The target was a DUF4440 domain-containing protein from the Terrabacteria group, and the sequence used may represent just one of its domains.

Target sequence: MSKHTELQIIEIEERLRQAMLKSDLAELDALIAPELIFTGYLGQLVSKEQDLDMHRSGAIAIQSIMPSERQIQLNDGFSIVSVRMYMSSSYQGTQMEGNFRFTRVWAVSSVGLLQIVAGHVGMVAS

Its binding site combined one face of a helix with the neighbouring strands, and the binder was a nanobody.

Starting nanobody: EVQLVESGGGLVQPGGSLRLSCAASGFTSRISVMGWFRQAPGQEREFVALIDWRDGKTDYEDSAKGRFTISRDNAKNTVYLQMNSLKPEDTGVYFCAALLRRPGTKIAQLYWGQGTQVTVSS

The target helix presented hydrophobic L7 and I10 among charged E6, E11, E14 and R17. Nearby, target R70 and I72 made backbone hydrogen bonds with the nanobody's CDR3. Numbering ran sequentially along each chain, without an antibody scheme. All structures were predicted, and every change in binding was a computational model's assessment of them, not a measurement. Each step applied replacements to the best design so far, the incumbent.

## Step 1: I107M

Binder I107, in CDR3, rested against target Q71 and was replaced by methionine. The result was a large predicted loss, and the starting design stayed. The variant could not be placed reliably on the target, but a flexible chain may have been a poor substitute for branched isoleucine.

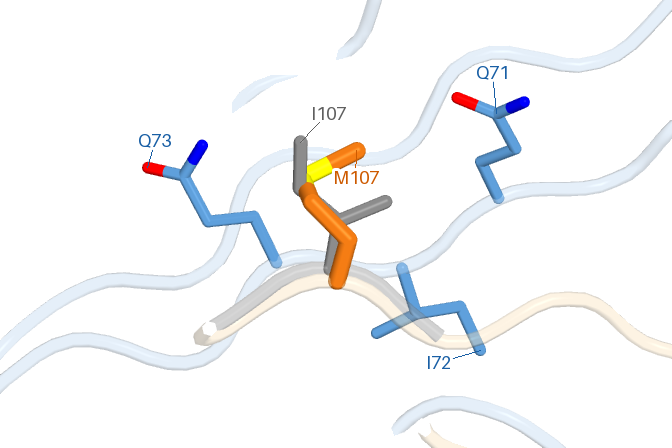
I107M is shown with the old side chain in gray, the new one in orange and target Q71, I72 and Q73 in blue. Each close-up shows one of several predicted models, with close polar atoms joined by dashes; only those that persist from model to model count as bonds in the text.

## Step 2: A108W and L110Y

Both replacements put aromatic rings into CDR3. Binder A108 had hydrogen-bonded backbone to backbone with target I72, while L110 had done so with target R70 and also leaned against it. Predicted binding was greatly reduced, and both were dropped. No dependable bound arrangement emerged. The rings may have crowded the paired backbones, though neither was tested alone.

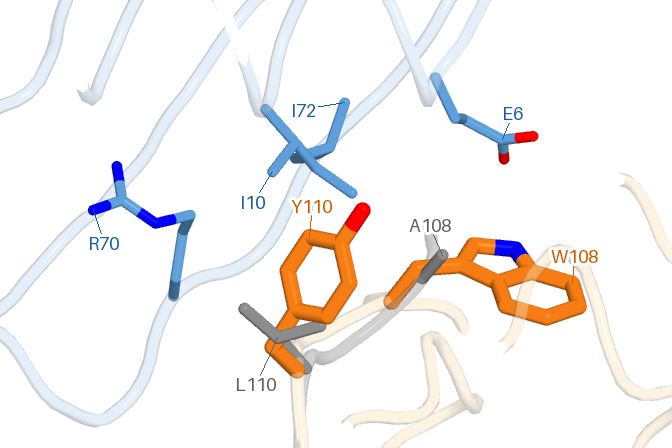
A108W and L110Y are overlaid on the earlier design's pose, beside target E6, I10, R70 and I72.

## Step 3: Q109Y

Tyrosine replaced binder Q109, which lay against target Q71 and hydrogen-bonded to it. This variant was far inferior by the score and was set aside. Its position on the target was uncertain, so the loss of a well-matched amide partner for Q71 was only a possible explanation.

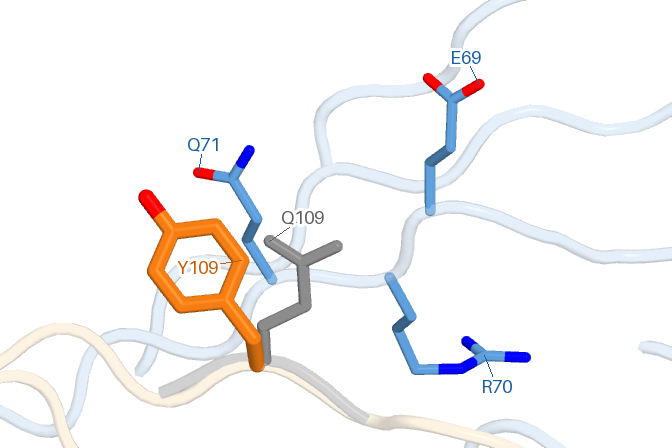
Q109Y appears with target E69, R70 and Q71.

## Step 4: I107R

Binder I107, next to target Q71, was now changed to arginine. A large predicted loss left the incumbent in place, and again the complex could not be modelled with confidence. Together with methionine, this suggested that long, flexible side chains suited the position poorly, whether charged or neutral.

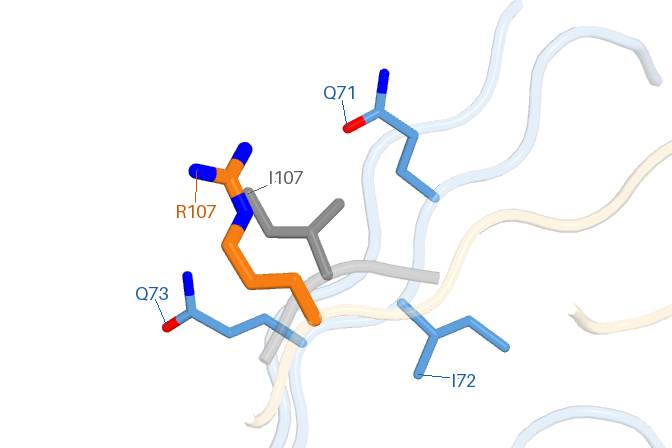
I107R is shown near target Q71, I72 and Q73.

## Step 5: L99W

Binder L99, in CDR3, touched target E6, I10 and I72 before its replacement by tryptophan. Predicted binding improved, and L99W was carried forward.

Of those partners, W99 kept only I10. Elsewhere, binder R45 and W112 gained contact with target M66, and binder A108 with target E6. The broad ring may have covered hydrophobic I10 better while settling the nanobody more closely against the rest of the site.

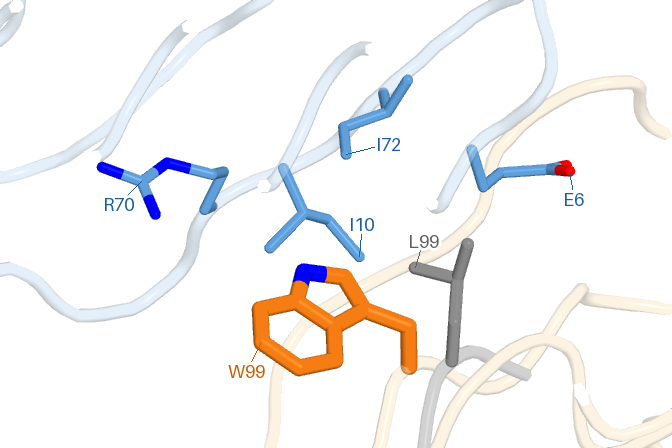
L99W is shown among target E6, I10, R70 and I72.

## Step 6: V33A and A108I

Alanine replaced binder V33, which sat in CDR1 against target E6, L7 and I10. Isoleucine replaced binder A108, which touched target E6 and bonded to the backbone of I72. The pair brought a large predicted loss and was discarded. With no trustworthy placement to inspect, reduced coverage of the helix and crowding at position 108 both remained plausible causes.

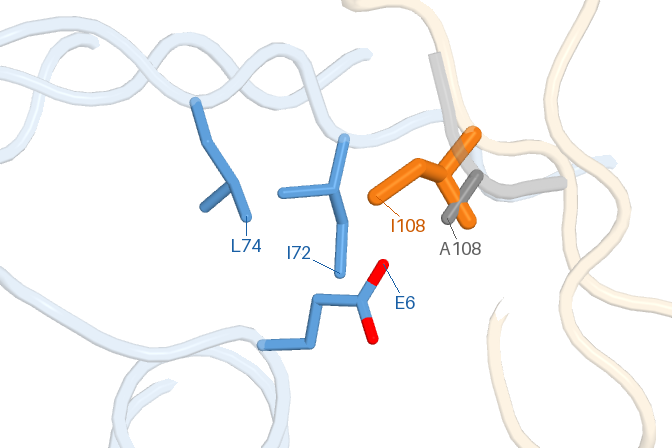
A108I appears beside target E6, I72 and L74.

## Step 7: K106R

Binder K106, a CDR3 residue hydrogen-bonded to target N75, became arginine. Predicted binding was essentially unchanged, so the incumbent kept lysine. R106 preserved the bond to N75 and added one to the backbone of target L74. The two positive side chains seemed to serve about equally, despite the extra bond.

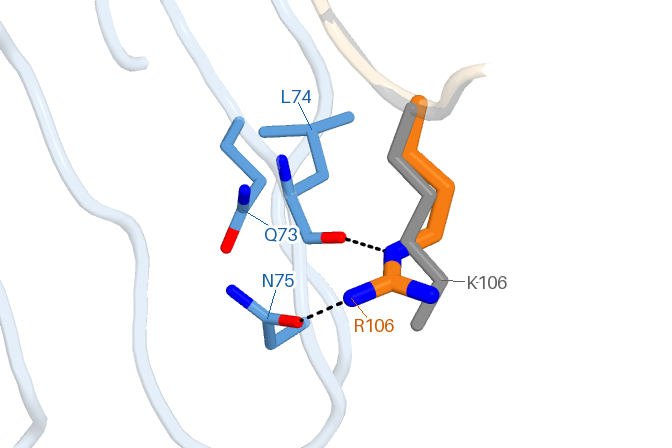
K106R is shown with target Q73, L74 and N75.

## Step 8: R101H and L110G

Histidine replaced binder R101, which formed a salt bridge from CDR3 to target E6. Glycine replaced binder L110, which lay against target R70 and bonded to its backbone. The variant was superior by the score, and both replacements entered the incumbent.

H101 only grazed E6, while G110 kept the backbone bond without the packing. Neither the salt bridge nor the leucine side chain was therefore essential in the model. The contacts did not explain the gain, and it could not be assigned to either replacement alone.

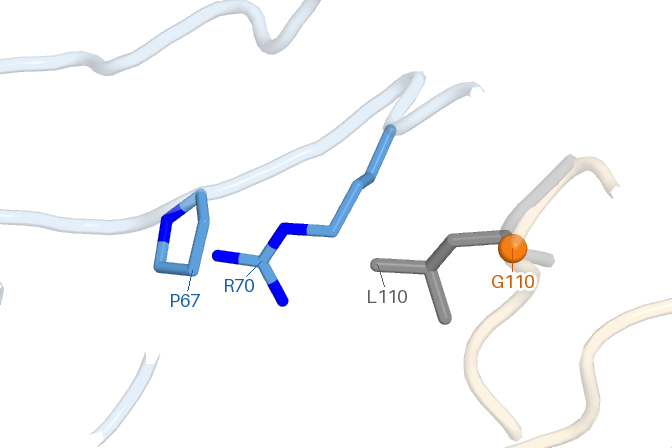
L110G appears next to target P67 and R70.

## Step 9: R102Y and I107L

Binder R102, in CDR3, brushed target Q71, and binder I107 sat more firmly against it; they became tyrosine and leucine, respectively. Predicted binding fell sharply, and neither was kept.

Y102 had no consistent target partner. L107 still met Q71, but binder R45 and W112 lost their contacts with target M66. Either replacement may have altered the loop enough to shift the nanobody's seating.

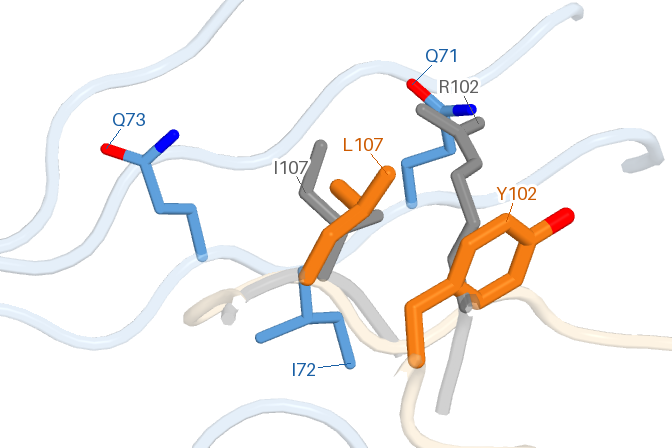
R102Y and I107L are shown with target Q71, I72 and Q73.

## Step 10: R102K

Lysine alone replaced binder R102, at its marginal contact with target Q71. This gave a predicted gain and a new incumbent. K102 touched Q71 just as lightly, and binder A108 lost its contact with target E6, so the contacts offered no clear explanation. A slimmer side chain with the same charge may have suited the loop.

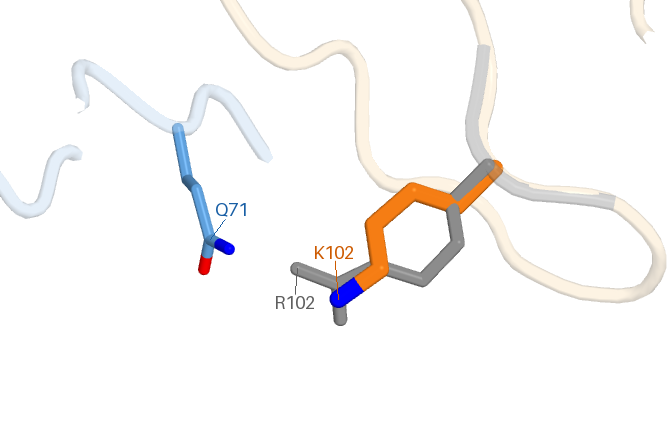
R102K is shown near target Q71.

## Step 11: A108G

Glycine removed the methyl group of binder A108, the backbone partner of target I72. By the score the variant was far inferior, and alanine stayed. The backbone bond survived, and binder H101 even gained a hydrogen bond to target E6. The loss was thus not evident from the contacts, though glycine may have made this stretch too flexible.

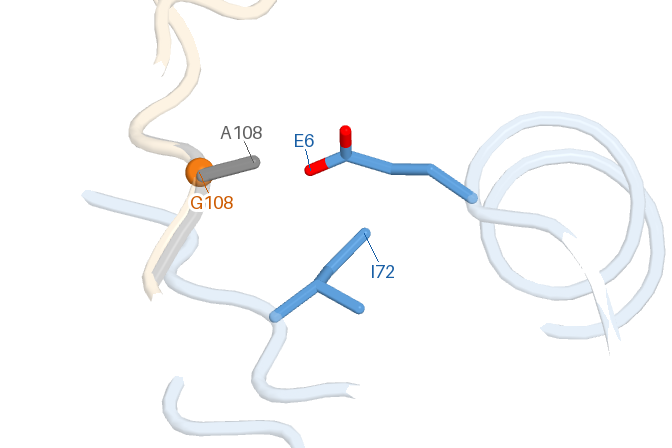
A108G appears with target E6 and I72.

## Step 12: D52F

Binder D52, in CDR2, made only glancing contact with target T5 and L7 and was replaced by phenylalanine. The incumbent stood, as predicted binding was greatly reduced. The variant's bound position was unresolved. The ring may have lacked room, or aspartate may have helped to shape CDR2.

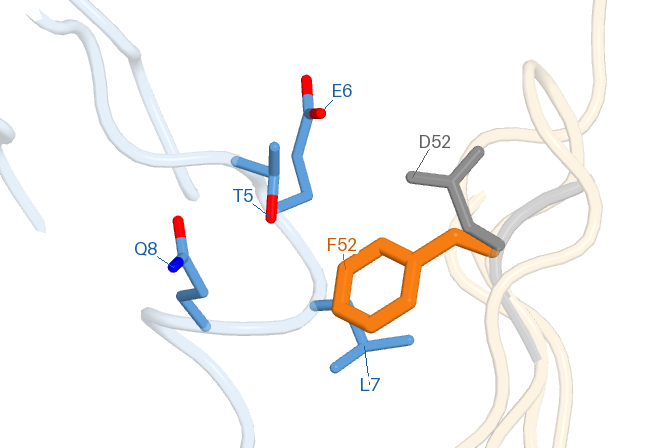
D52F is overlaid on the earlier design's pose, with target T5, E6, L7 and Q8.

## Step 13: S32N and L50R

Asparagine replaced binder S32, which hydrogen-bonded from CDR1 to target E6. Arginine replaced binder L50, which covered target L7 and I10 from CDR2. A large predicted loss ruled the pair out. No reliable complex was obtained. Placing a charge against that hydrophobic patch was a plausible cost, but the effect of S32N could not be separated from it.

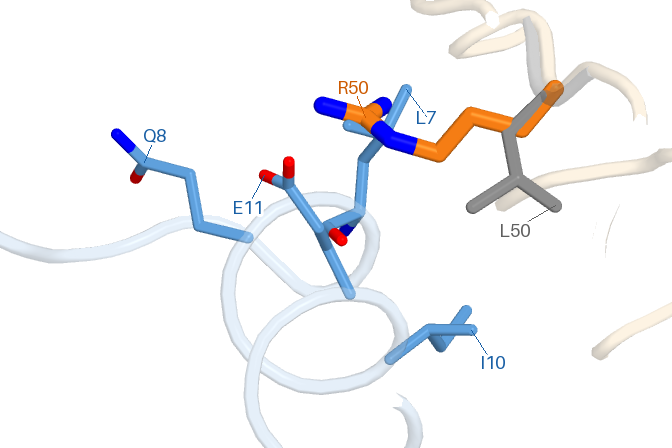
L50R is superimposed on the earlier design's pose, near target L7, Q8, I10 and E11.

## Step 14: L50I

Binder L50, against target L7 and I10, was exchanged for its isomer isoleucine. Predicted binding dropped steeply, so leucine was retained. I50 touched target L7 and E11 but no longer I10, while binder A108 regained contact with target E6. Moving the branch point apparently traded a hydrophobic partner for a charged one, suggesting that shape mattered here as well as hydrophobicity.

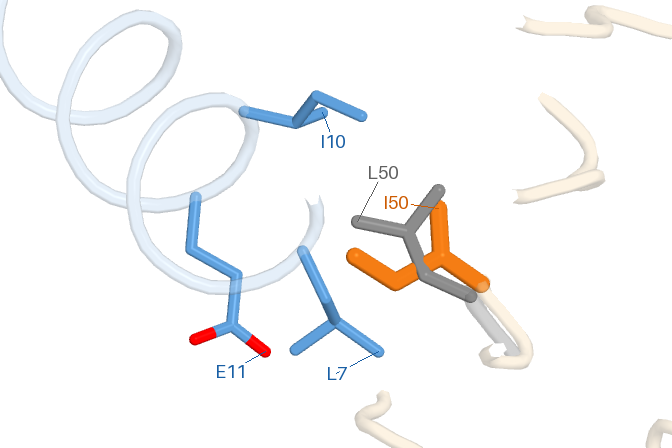
L50I is shown beside target L7, I10 and E11.

## Step 15: K106Q

In this incumbent, binder K106 only skimmed target I72, Q73, L74 and N75, and glutamine took its place. The variant proved far inferior by the score and was not adopted. Q106 kept faint contact with just I72 and Q73, and binder H101 gained a hydrogen bond to target E6. Since arginine had been tolerated earlier, positive charge or reach probably mattered at position 106.

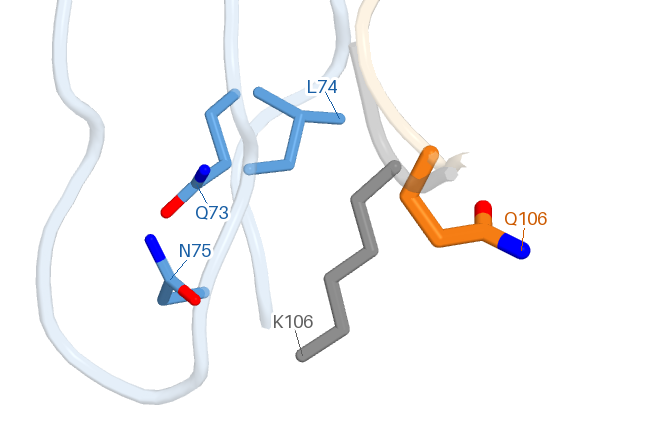
K106Q appears with target Q73, L74 and N75.

## The final design and what the predictions favored

The best design was the incumbent from step 10, carrying L99W, R101H, R102K and L110G. Its predicted binding was greatly improved over the start.

Final nanobody: EVQLVESGGGLVQPGGSLRLSCAASGFTSRISVMGWFRQAPGQEREFVALIDWRDGKTDYEDSAKGRFTISRDNAKNTVYLQMNSLKPEDTGVYFCAAWLHKPGTKIAQGYWGQGTQVTVSS

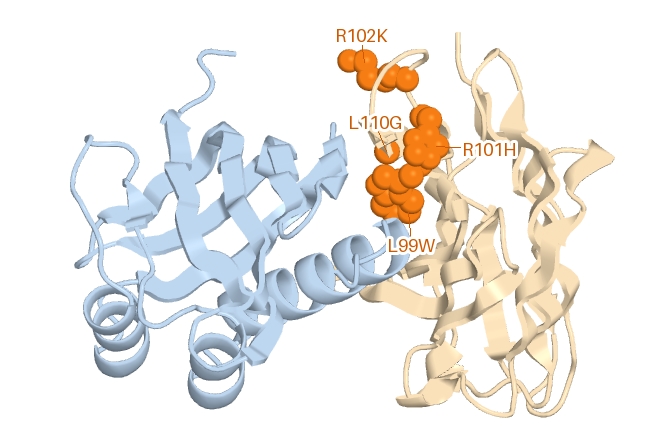
The final complex is shown with the target in pale blue, the binder in pale orange and the side chains that differ from the start as orange spheres.

On the target helix, the predictions favored closely fitted hydrophobic cover: binder V33 and L50 over L7 and I10, and tryptophan at 99 against I10. Around this patch, binder S32 hydrogen-bonded to target E6. The framework, never varied, also took part: binder F37 and F47 met target E14, binder E44 formed a salt bridge with target R17, and binder R45 and W112 lay against target M66.

Along target R70 to I72, the favored design paired backbones through alanine at binder position 108 and glycine at 110, the latter tested only together with H101. Binder I107 and Q109 supplied a branched side chain and an amide for target Q71. At the periphery, the predictions preferred lysine at binder position 102 and lysine or arginine at 106.

They disfavored long, flexible side chains at binder position 107, glycine at 108, tyrosine at 109, phenylalanine at 52, glutamine at 106 and even isoleucine at 50. Bulk at 108 and charge at 50 also looked risky, although that evidence came only from paired replacements.